Student: What are we starting from?

Tutor: The target is a 4'-phosphopantetheinyl transferase domain-containing protein from unclassified Candidatus Cardinium.

Target sequence: MSIYSFYAHSLTSFVLLRSVELSIVELKAQLNPLLTACFNDCLISSNEKIRQSLSVRLALQELLKQLGLPIVLLVKDENGRPFLKNDNLHISFSHTRYLVSVALSTAFQVGIDIETTRPQLAVVQSKILTKEESEHVGNSLDKLAIYWCAKEALYKCLMNQQSCNFQKIFVEPFQLQIEGHILAHFSGKKYLMHYKRIDCDINKPPHFCVCCEGHT

Starting minibinder: MTREEREDRLAFLFWLALKELMKEFFDDNPDDDGEDSFEELEFLVNQVEREFQEQRREVRREDRR

This is the structural model for those sequences.
Amino acid sequence: MSIYSFYAHSLTSFVLLRSVELSIVELKAQLNPLLTACFNDCLISSNEKIRQSLSVRLALQELLKQLGLPIVLLVKDENGRPFLKNDNLHISFSHTRYLVSVALSTAFQVGIDIETTRPQLAVVQSKILTKEESEHVGNSLDKLAIYWCAKEALYKCLMNQQSCNFQKIFVEPFQLQIEGHILAHFSGKKYLMHYKRIDCDINKPPHFCVCCEGHT
Amino acid sequence: MTREEREDRLAFLFWLALKELMKEFFDDNPDDDGEDSFEELEFLVNQVEREFQEQRREVRREDRR
């Protein structure tokens, strides 16, 4: 199964997730040259990282096709952040070992993050969450993954926030569902995000995906 | 840069270091959820945090002078 999920975050923002399972040769054969023209795999030390980078580009290609949007040149800025050479199209990438994700918005900056719900996330809980947030999370790996993803997705959405202290991002308590909306606060503004549980094949950990639009 | 801006940048860099560490750890240990895996990760995280805390103390010390 190539495409795991395709859904709208809002009227202007869309998410597509796919597995990392195709070979480098297969990926290069399927990809439009505009999405690989600025890709330099000789700078990447690992075939697995090359597969992840090509897989997320294929996910972007698939998302553009689903939306009836043209393929345009994909580049990276000096910080390694991807963007399309079209000022009206905003993208964000994220990946795990098993999945790649892309978000696209036709109106606003967008941020996306995916994480596995592995128990080792608990090691960093006290490092990234406030005491209040930690009390809400308790022992829930699902909530912890969502909180971690929400802070990362918001950061990506705000772009160029070099002084963005993740401890100054506050995510409101919520009732855990298979998917839902959560509210985050930063710099006196509120940001509505959507989270969704993504269940992989048997023997793979579940994921949570969080997407954020940068409008207030 | 102000003290607050310098501390915010340190916190941001700490976050980035934790994200990269966790991503690399999960990639290198795809099926290992055992106690040794926890202890190894905890050690690595504590090393990164110790460096961050030391740099934060230096920022606060400079501001008091």
């Amino acid at each position: 199964m190539s495409i795991y999920s395709f859904y709208a975050h809002s009227l202007t923002s869309f998410v597509l997730l796919r597995s990392v399972e195709l070979s480098i040769v297969e990926l290069k054969a399927q990809l439009n040259p505009l999405l690989t023209a600025c890709f330099n795999d000789c700078l990447i030390s690992s075939n697995e990282k090359i597969r992840q980078s090509l897989s997320v580009r294929l996910a972007l290609q698939e998302l553009l096709k689903q939306l009836g949007l043209p393929i345009v040149l994909l580049v990276k800025d000096e910080n390694g952040r991807p963007f399309l050479k079209n000022d009206n199209l905003h993208i964000s990438f994220s990946h795990t070992r098993y999945l790649v994700s892309v978000a696209l918005s036709t109106a606003f900056q967008v941020g996306i993050d995916i994480e596995t719900t592995r128990p080792q996330l608990a090691v960093v809980q006290s490092k990234i969450l406030t005491k209040e947030e930690s009390e809400h999370v308790g022992n829930s790996l699902d909530k912890l993954a969502i909180y971690w993803c929400a802070k990362e997705a918001l950061y990506k959405c705000l772009m160029n926030q070099q002084s963005c202290n993740f401890q100054k991002i506050f995510v409101e308590p919520f009732q855990l569902q298979i998917e839902g909306h959560i509210l985050a606060h930063f710099s006196g503004k509120k940001y509505l995000m959507h989270y969704k549980r993504i269940d992989c094949d048997i023997n793979k950990p579940p994921h949570f995906c969080v997407c954020c639009e940068g409008h207030t | 840069m102000t003290r607050e801006e310098r501390e915010d940048r340190l916190a941001f860099l700490f976050w980035l270091a934790l994200k990269e560490l966790m991503k690399e750890f999960f990639d290198d240990n795809p099926d290992d959820d055992g106690e040794d895996s926890f202890e190894e990760l905890e050690f690595l995280v504590n090393q990164v945090e110790r460096e961050f805390q030391e740099q934060r103390r230096e920022v606060r010390r400079e501001d008091r002078r």

The binder's first helix lies along target Trp148, Glu152 and Asn165, its loop meets target Arg118 and Gln120, and its second helix covers target Val123 and Lys127. All structures and effects here are predictions, and real binding may differ.

Student: With this binder as the template, what does Ala11→Arg/Leu18→Ile do?

Tutor: Predicted affinity is far lower. In the first helix, Arg11 still touches target Asn165, while Ile18 leaves target Lys127 for Val124 and Trp148. Binder Asp33 also loses its hydrogen bond to target Gln120. Either mutation could be responsible.

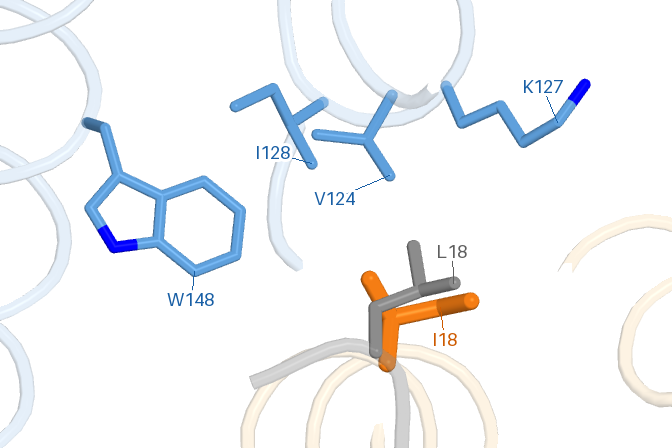
Leu18→Ile near target Val124, Lys127, Ile128 and Trp148, with the old side chain gray, the new one orange and target residues blue. Each close-up shows one of several predicted models, with close polar atoms joined by dashes; the discussion ignores those that don't recur across predictions.

Student: What about Asp32→Asn in the loop?

Tutor: It ranks about level, so the template stays. Both residues make backbone hydrogen bonds with target Arg118 and Gln120, which suggests the charge here is dispensable.

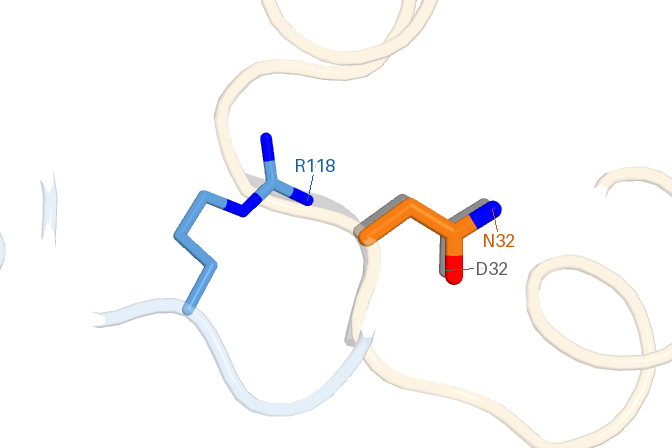
Asp32→Asn beside target Arg118.

Student: And Met22→Val, in the first helix?

Tutor: This design is predicted to bind more tightly and becomes the template. Methionine reaches target Leu121, Val124 and Trp148, whereas valine keeps only Trp148. The contacts don't explain the gain, though a compact side chain may be easier to accommodate.

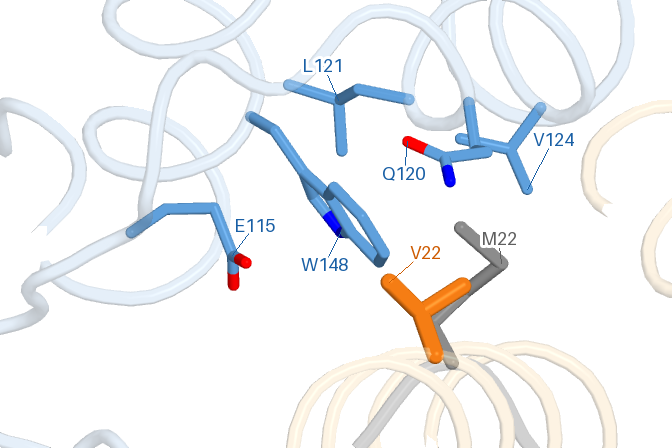
Met22→Val near target Leu121, Val124 and Trp148.

Student: How does Lys19→Leu fare?

Tutor: Predicted affinity is lower. Leucine still rests against target Trp148 and Glu152 but cannot replace lysine's salt bridges to Asp113 and Glu115. Binder Lys23 picks up target Asp113, yet this acidic patch appears to want a positive charge at position 19.

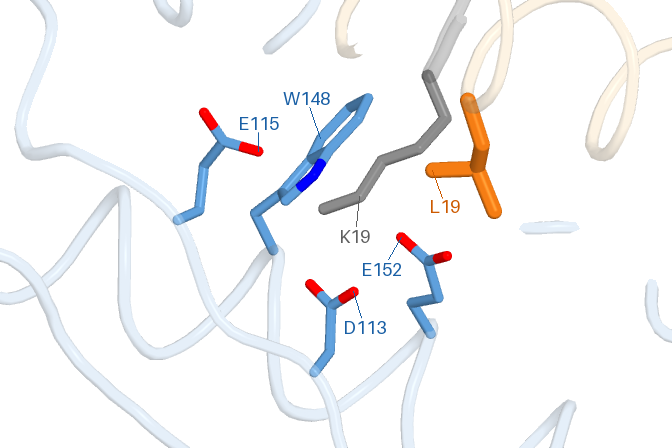
Lys19→Leu facing target Asp113, Glu115, Trp148 and Glu152.

Student: What happens with Asn29→Asp/Asp33→Gln in the loop?

Tutor: The design ranks far lower. Position 29 loses its backbone hydrogen bond to target Arg118 and only grazes Arg97. Position 33 gives up its salt bridge to target Arg118, its contact with Pro119 and its hydrogen bond to Gln120. Binder Asp32 loses its backbone bonds too, so the pair seems to unseat the loop.

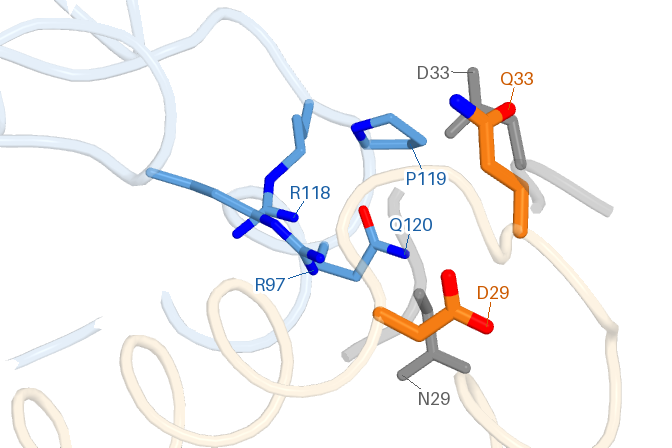
Asn29→Asp/Asp33→Gln near target Arg97, Arg118, Pro119 and Gln120.

Student: And Leu18→Trp/Glu42→Tyr, one in each helix?

Tutor: It is predicted to bind much more weakly. The rings keep the old partners, target Lys127 and Val123 respectively, and find no new ones. Binder Phe14 loses target Lys127, and binder Asp33 its hydrogen bond to target Gln120. The added bulk may disturb the fit.

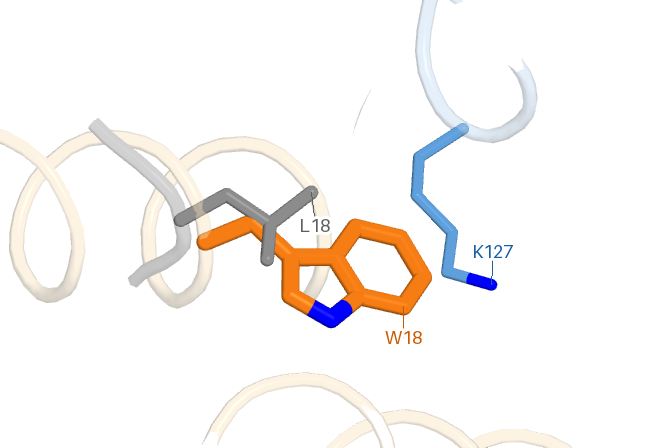
Leu18→Trp against target Lys127.

Student: What does Phe12→Leu/Phe38→Ile give?

Tutor: Higher predicted affinity, and both mutations join the template. In the first helix, Leu12 keeps target Tyr155 but drops Gln162, and binder Leu16 now reaches that tyrosine too. In the second, Ile38 keeps target Gln120 but drops Val123. Smaller side chains may let the helices settle, though neither mutation can be credited alone.

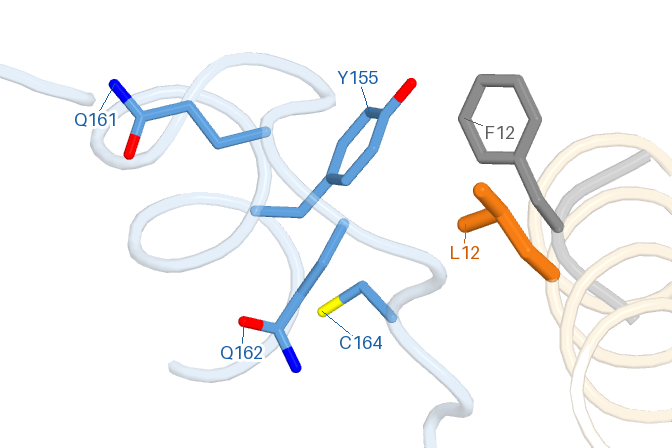
Phe12→Leu near target Tyr155, Gln162 and Cys164.

Student: How about Trp15→His?

Tutor: It ranks higher and is carried forward. Tryptophan lies against target Trp148, Lys151, Glu152 and Phe166. Histidine instead touches Ile128, Asn165 and Phe166, and hydrogen bonds to the target backbone at Lys127 and Phe166. A small ring with two polar nitrogens can bridge backbone groups, which plausibly outweighs the lost surface.

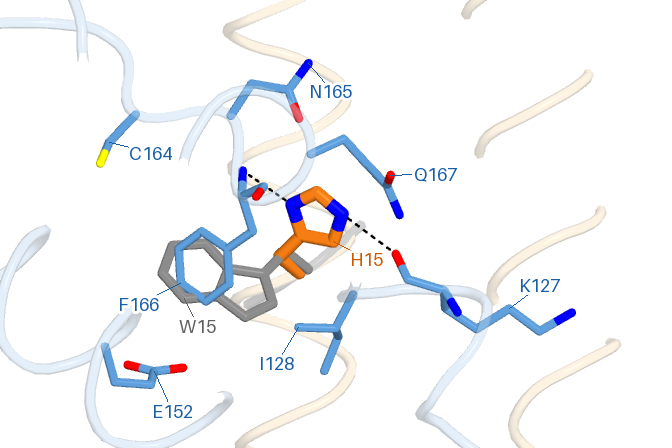
Trp15→His among target Lys127, Ile128, Asn165 and Phe166.

Student: What comes of Asp8→Met/Asp32→Arg?

Tutor: Weaker binding is predicted. Arg32 preserves the loop's backbone bonds. Met8, early in the first helix, touches only target Ser163, giving up aspartate's hydrogen bond to Asn165 and salt bridge to Lys168. Binder Glu4 loses its bridge to that lysine too. These losses are the likelier cause, although the mutations come together.

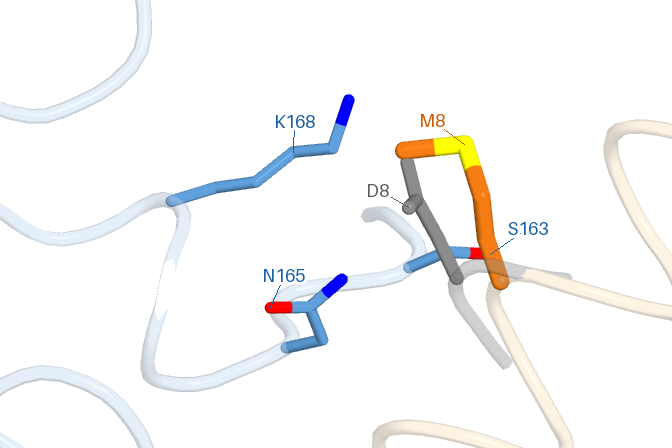
Asp8→Met near target Ser163, Asn165 and Lys168.

Student: And Val22→Thr/Ile38→Val?

Tutor: Predicted affinity is essentially unchanged, and the template stands. Thr22 still meets target Trp148, and Val38 target Gln120. Small branched side chains seem sufficient at both sites.

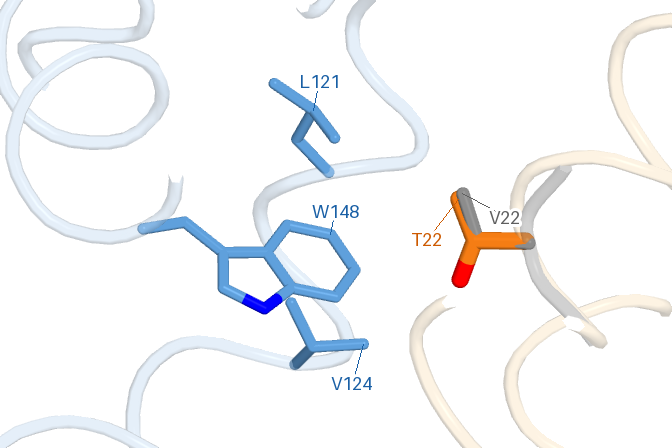
Val22→Thr near target Leu121, Val124 and Trp148.

Student: What about His15→Tyr/Phe26→Ile?

Tutor: That design ranks lower. Tyr15 touches target Ile128 and Phe166 but makes neither of histidine's backbone hydrogen bonds. At the end of the first helix, Ile26 keeps target Arg118 and Gln120 but loses Leu121. Either loss could matter.

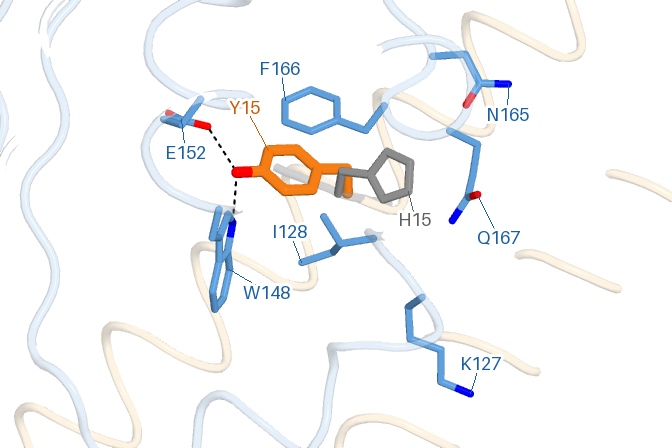
His15→Tyr among target Lys127, Ile128, Asn165 and Phe166.

Student: How does Leu41→Ile do in the second helix?

Tutor: It ranks about the same and is not kept. Isoleucine adds target Val123 to the existing Gln120 contact, but binder Val45 loses that valine, so the exchange may simply balance.

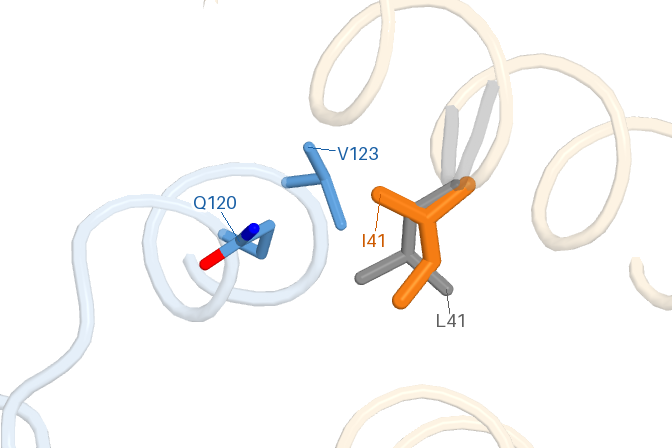
Leu41→Ile beside target Gln120 and Val123.

Student: And Arg9→Leu, in the first helix?

Tutor: Predicted affinity hardly moves, so arginine stays. It has no consistent target partner, and leucine only brushes target Ser163. The position appears peripheral.

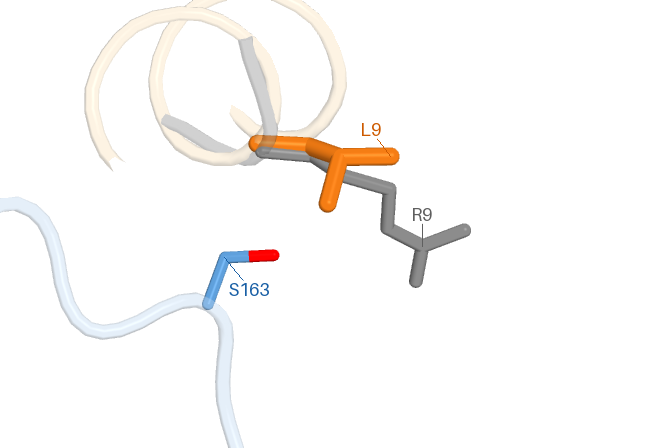
Arg9→Leu near target Ser163.

Student: What does Asn29→Lys/Glu49→Phe do?

Tutor: It ranks alongside the template, which is retained. Lys29 keeps the backbone bond to target Arg118. In the second helix, Phe49 lies against target Lys127 without glutamate's salt bridge. That bridge may matter little, or other changes may offset its loss.

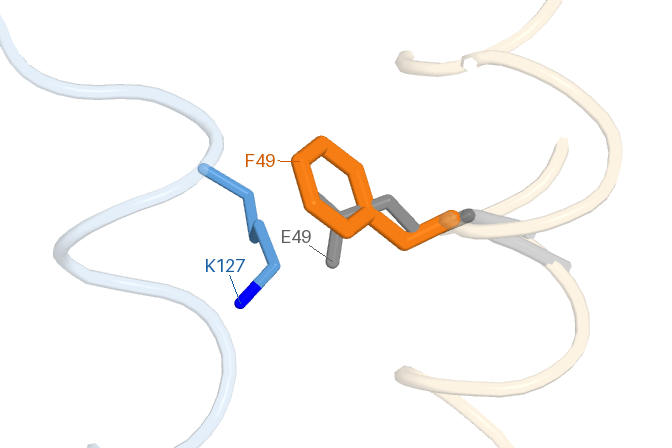
Glu49→Phe against target Lys127.

Student: And Leu12→Val?

Tutor: The design is predicted to bind about as tightly, so leucine remains. Valine keeps target Tyr155 and Cys164 while losing Phe166, suggesting that a modest hydrophobic side chain is enough.

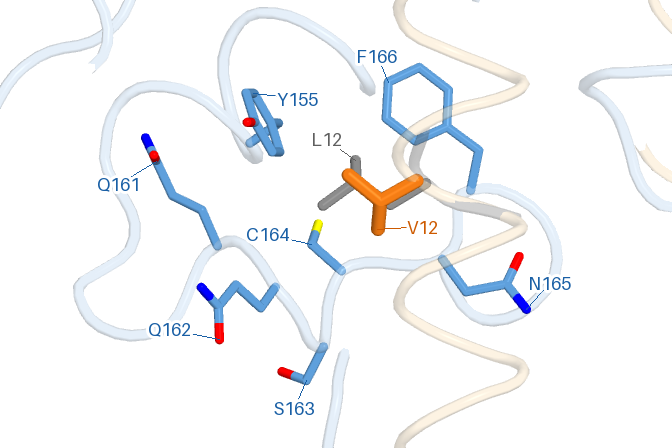
Leu12→Val near target Tyr155, Cys164 and Phe166.

Student: What happens with His15→Lys?

Tutor: Predicted affinity is lower. Lysine still touches target Ile128 and Phe166 and bonds to the Lys127 backbone, but it loses the Asn165 contact and the hydrogen bond to Phe166. This supports the idea that histidine's advantage is holding both backbone sites.

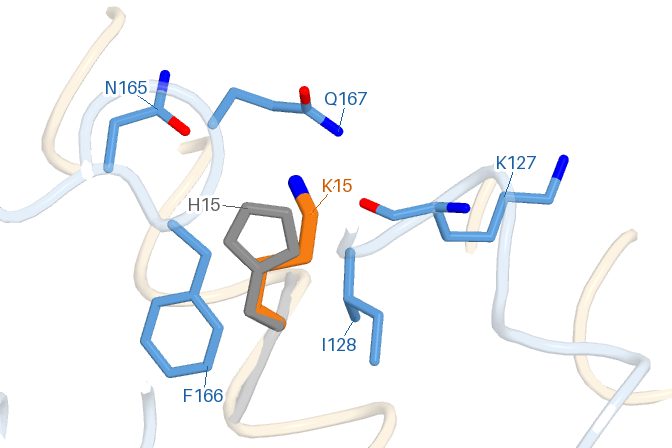
His15→Lys among target Lys127, Ile128, Asn165 and Phe166.

Student: And Val45→Trp, in the second helix?

Tutor: It ranks far lower. Tryptophan adds target Val124, Ile128 and Trp148 to valine's partners, Val123 and Lys127. However, binder Asp8 loses target Asn165, and binder Glu4 its salt bridge to target Lys168. The large ring may wedge in and shift the first helix.

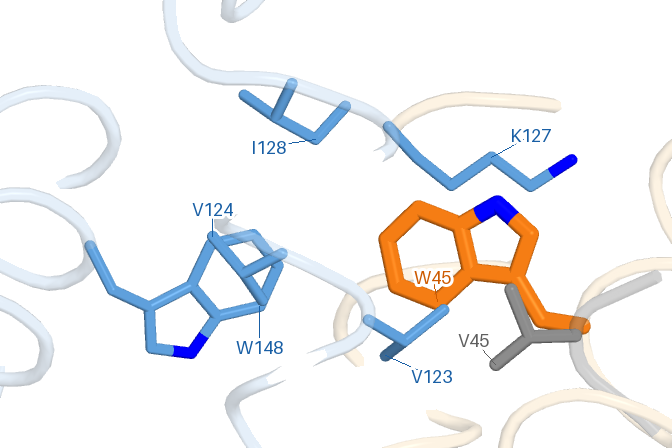
Val45→Trp near target Val123, Val124, Lys127, Ile128 and Trp148.

Student: Which design is best overall?

Tutor: The template carrying Phe12→Leu/Trp15→His/Met22→Val/Phe38→Ile. It is predicted to bind far more tightly than the start, and its interface is modelled with confidence.

Final sequence: MTREEREDRLALLFHLALKELVKEFFDDNPDDDGEDSIEELEFLVNQVEREFQEQRREVRREDRR

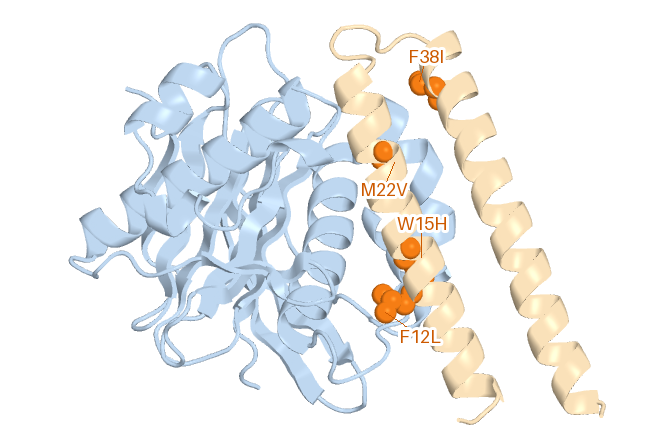
The whole final complex, with the target pale blue, the binder pale orange and side chains that differ from the start as orange spheres.

Student: So what does this target want from a binder?

Tutor: The predictions favor well-placed polar anchors with compact side chains around them. The clearest are binder His15, bridging the target backbone at Lys127 and Phe166, and binder Lys19, facing target Asp113 and Glu115. Paired mutations also point to keeping binder Asp8 against target Asn165 and Lys168, and binder Asp33 with the loop's backbone bonds against target Arg118 and Gln120.

Small or medium side chains, mostly aliphatic, suit binder positions 12, 22, 38, 41 and 45. Leu18 and Phe26 are safest left alone, while position 9 tolerates leucine and position 32 asparagine. Avoid stripping the anchors or adding a large ring at 45, and possibly at 18 or 42, because extra contact here need not mean higher predicted affinity.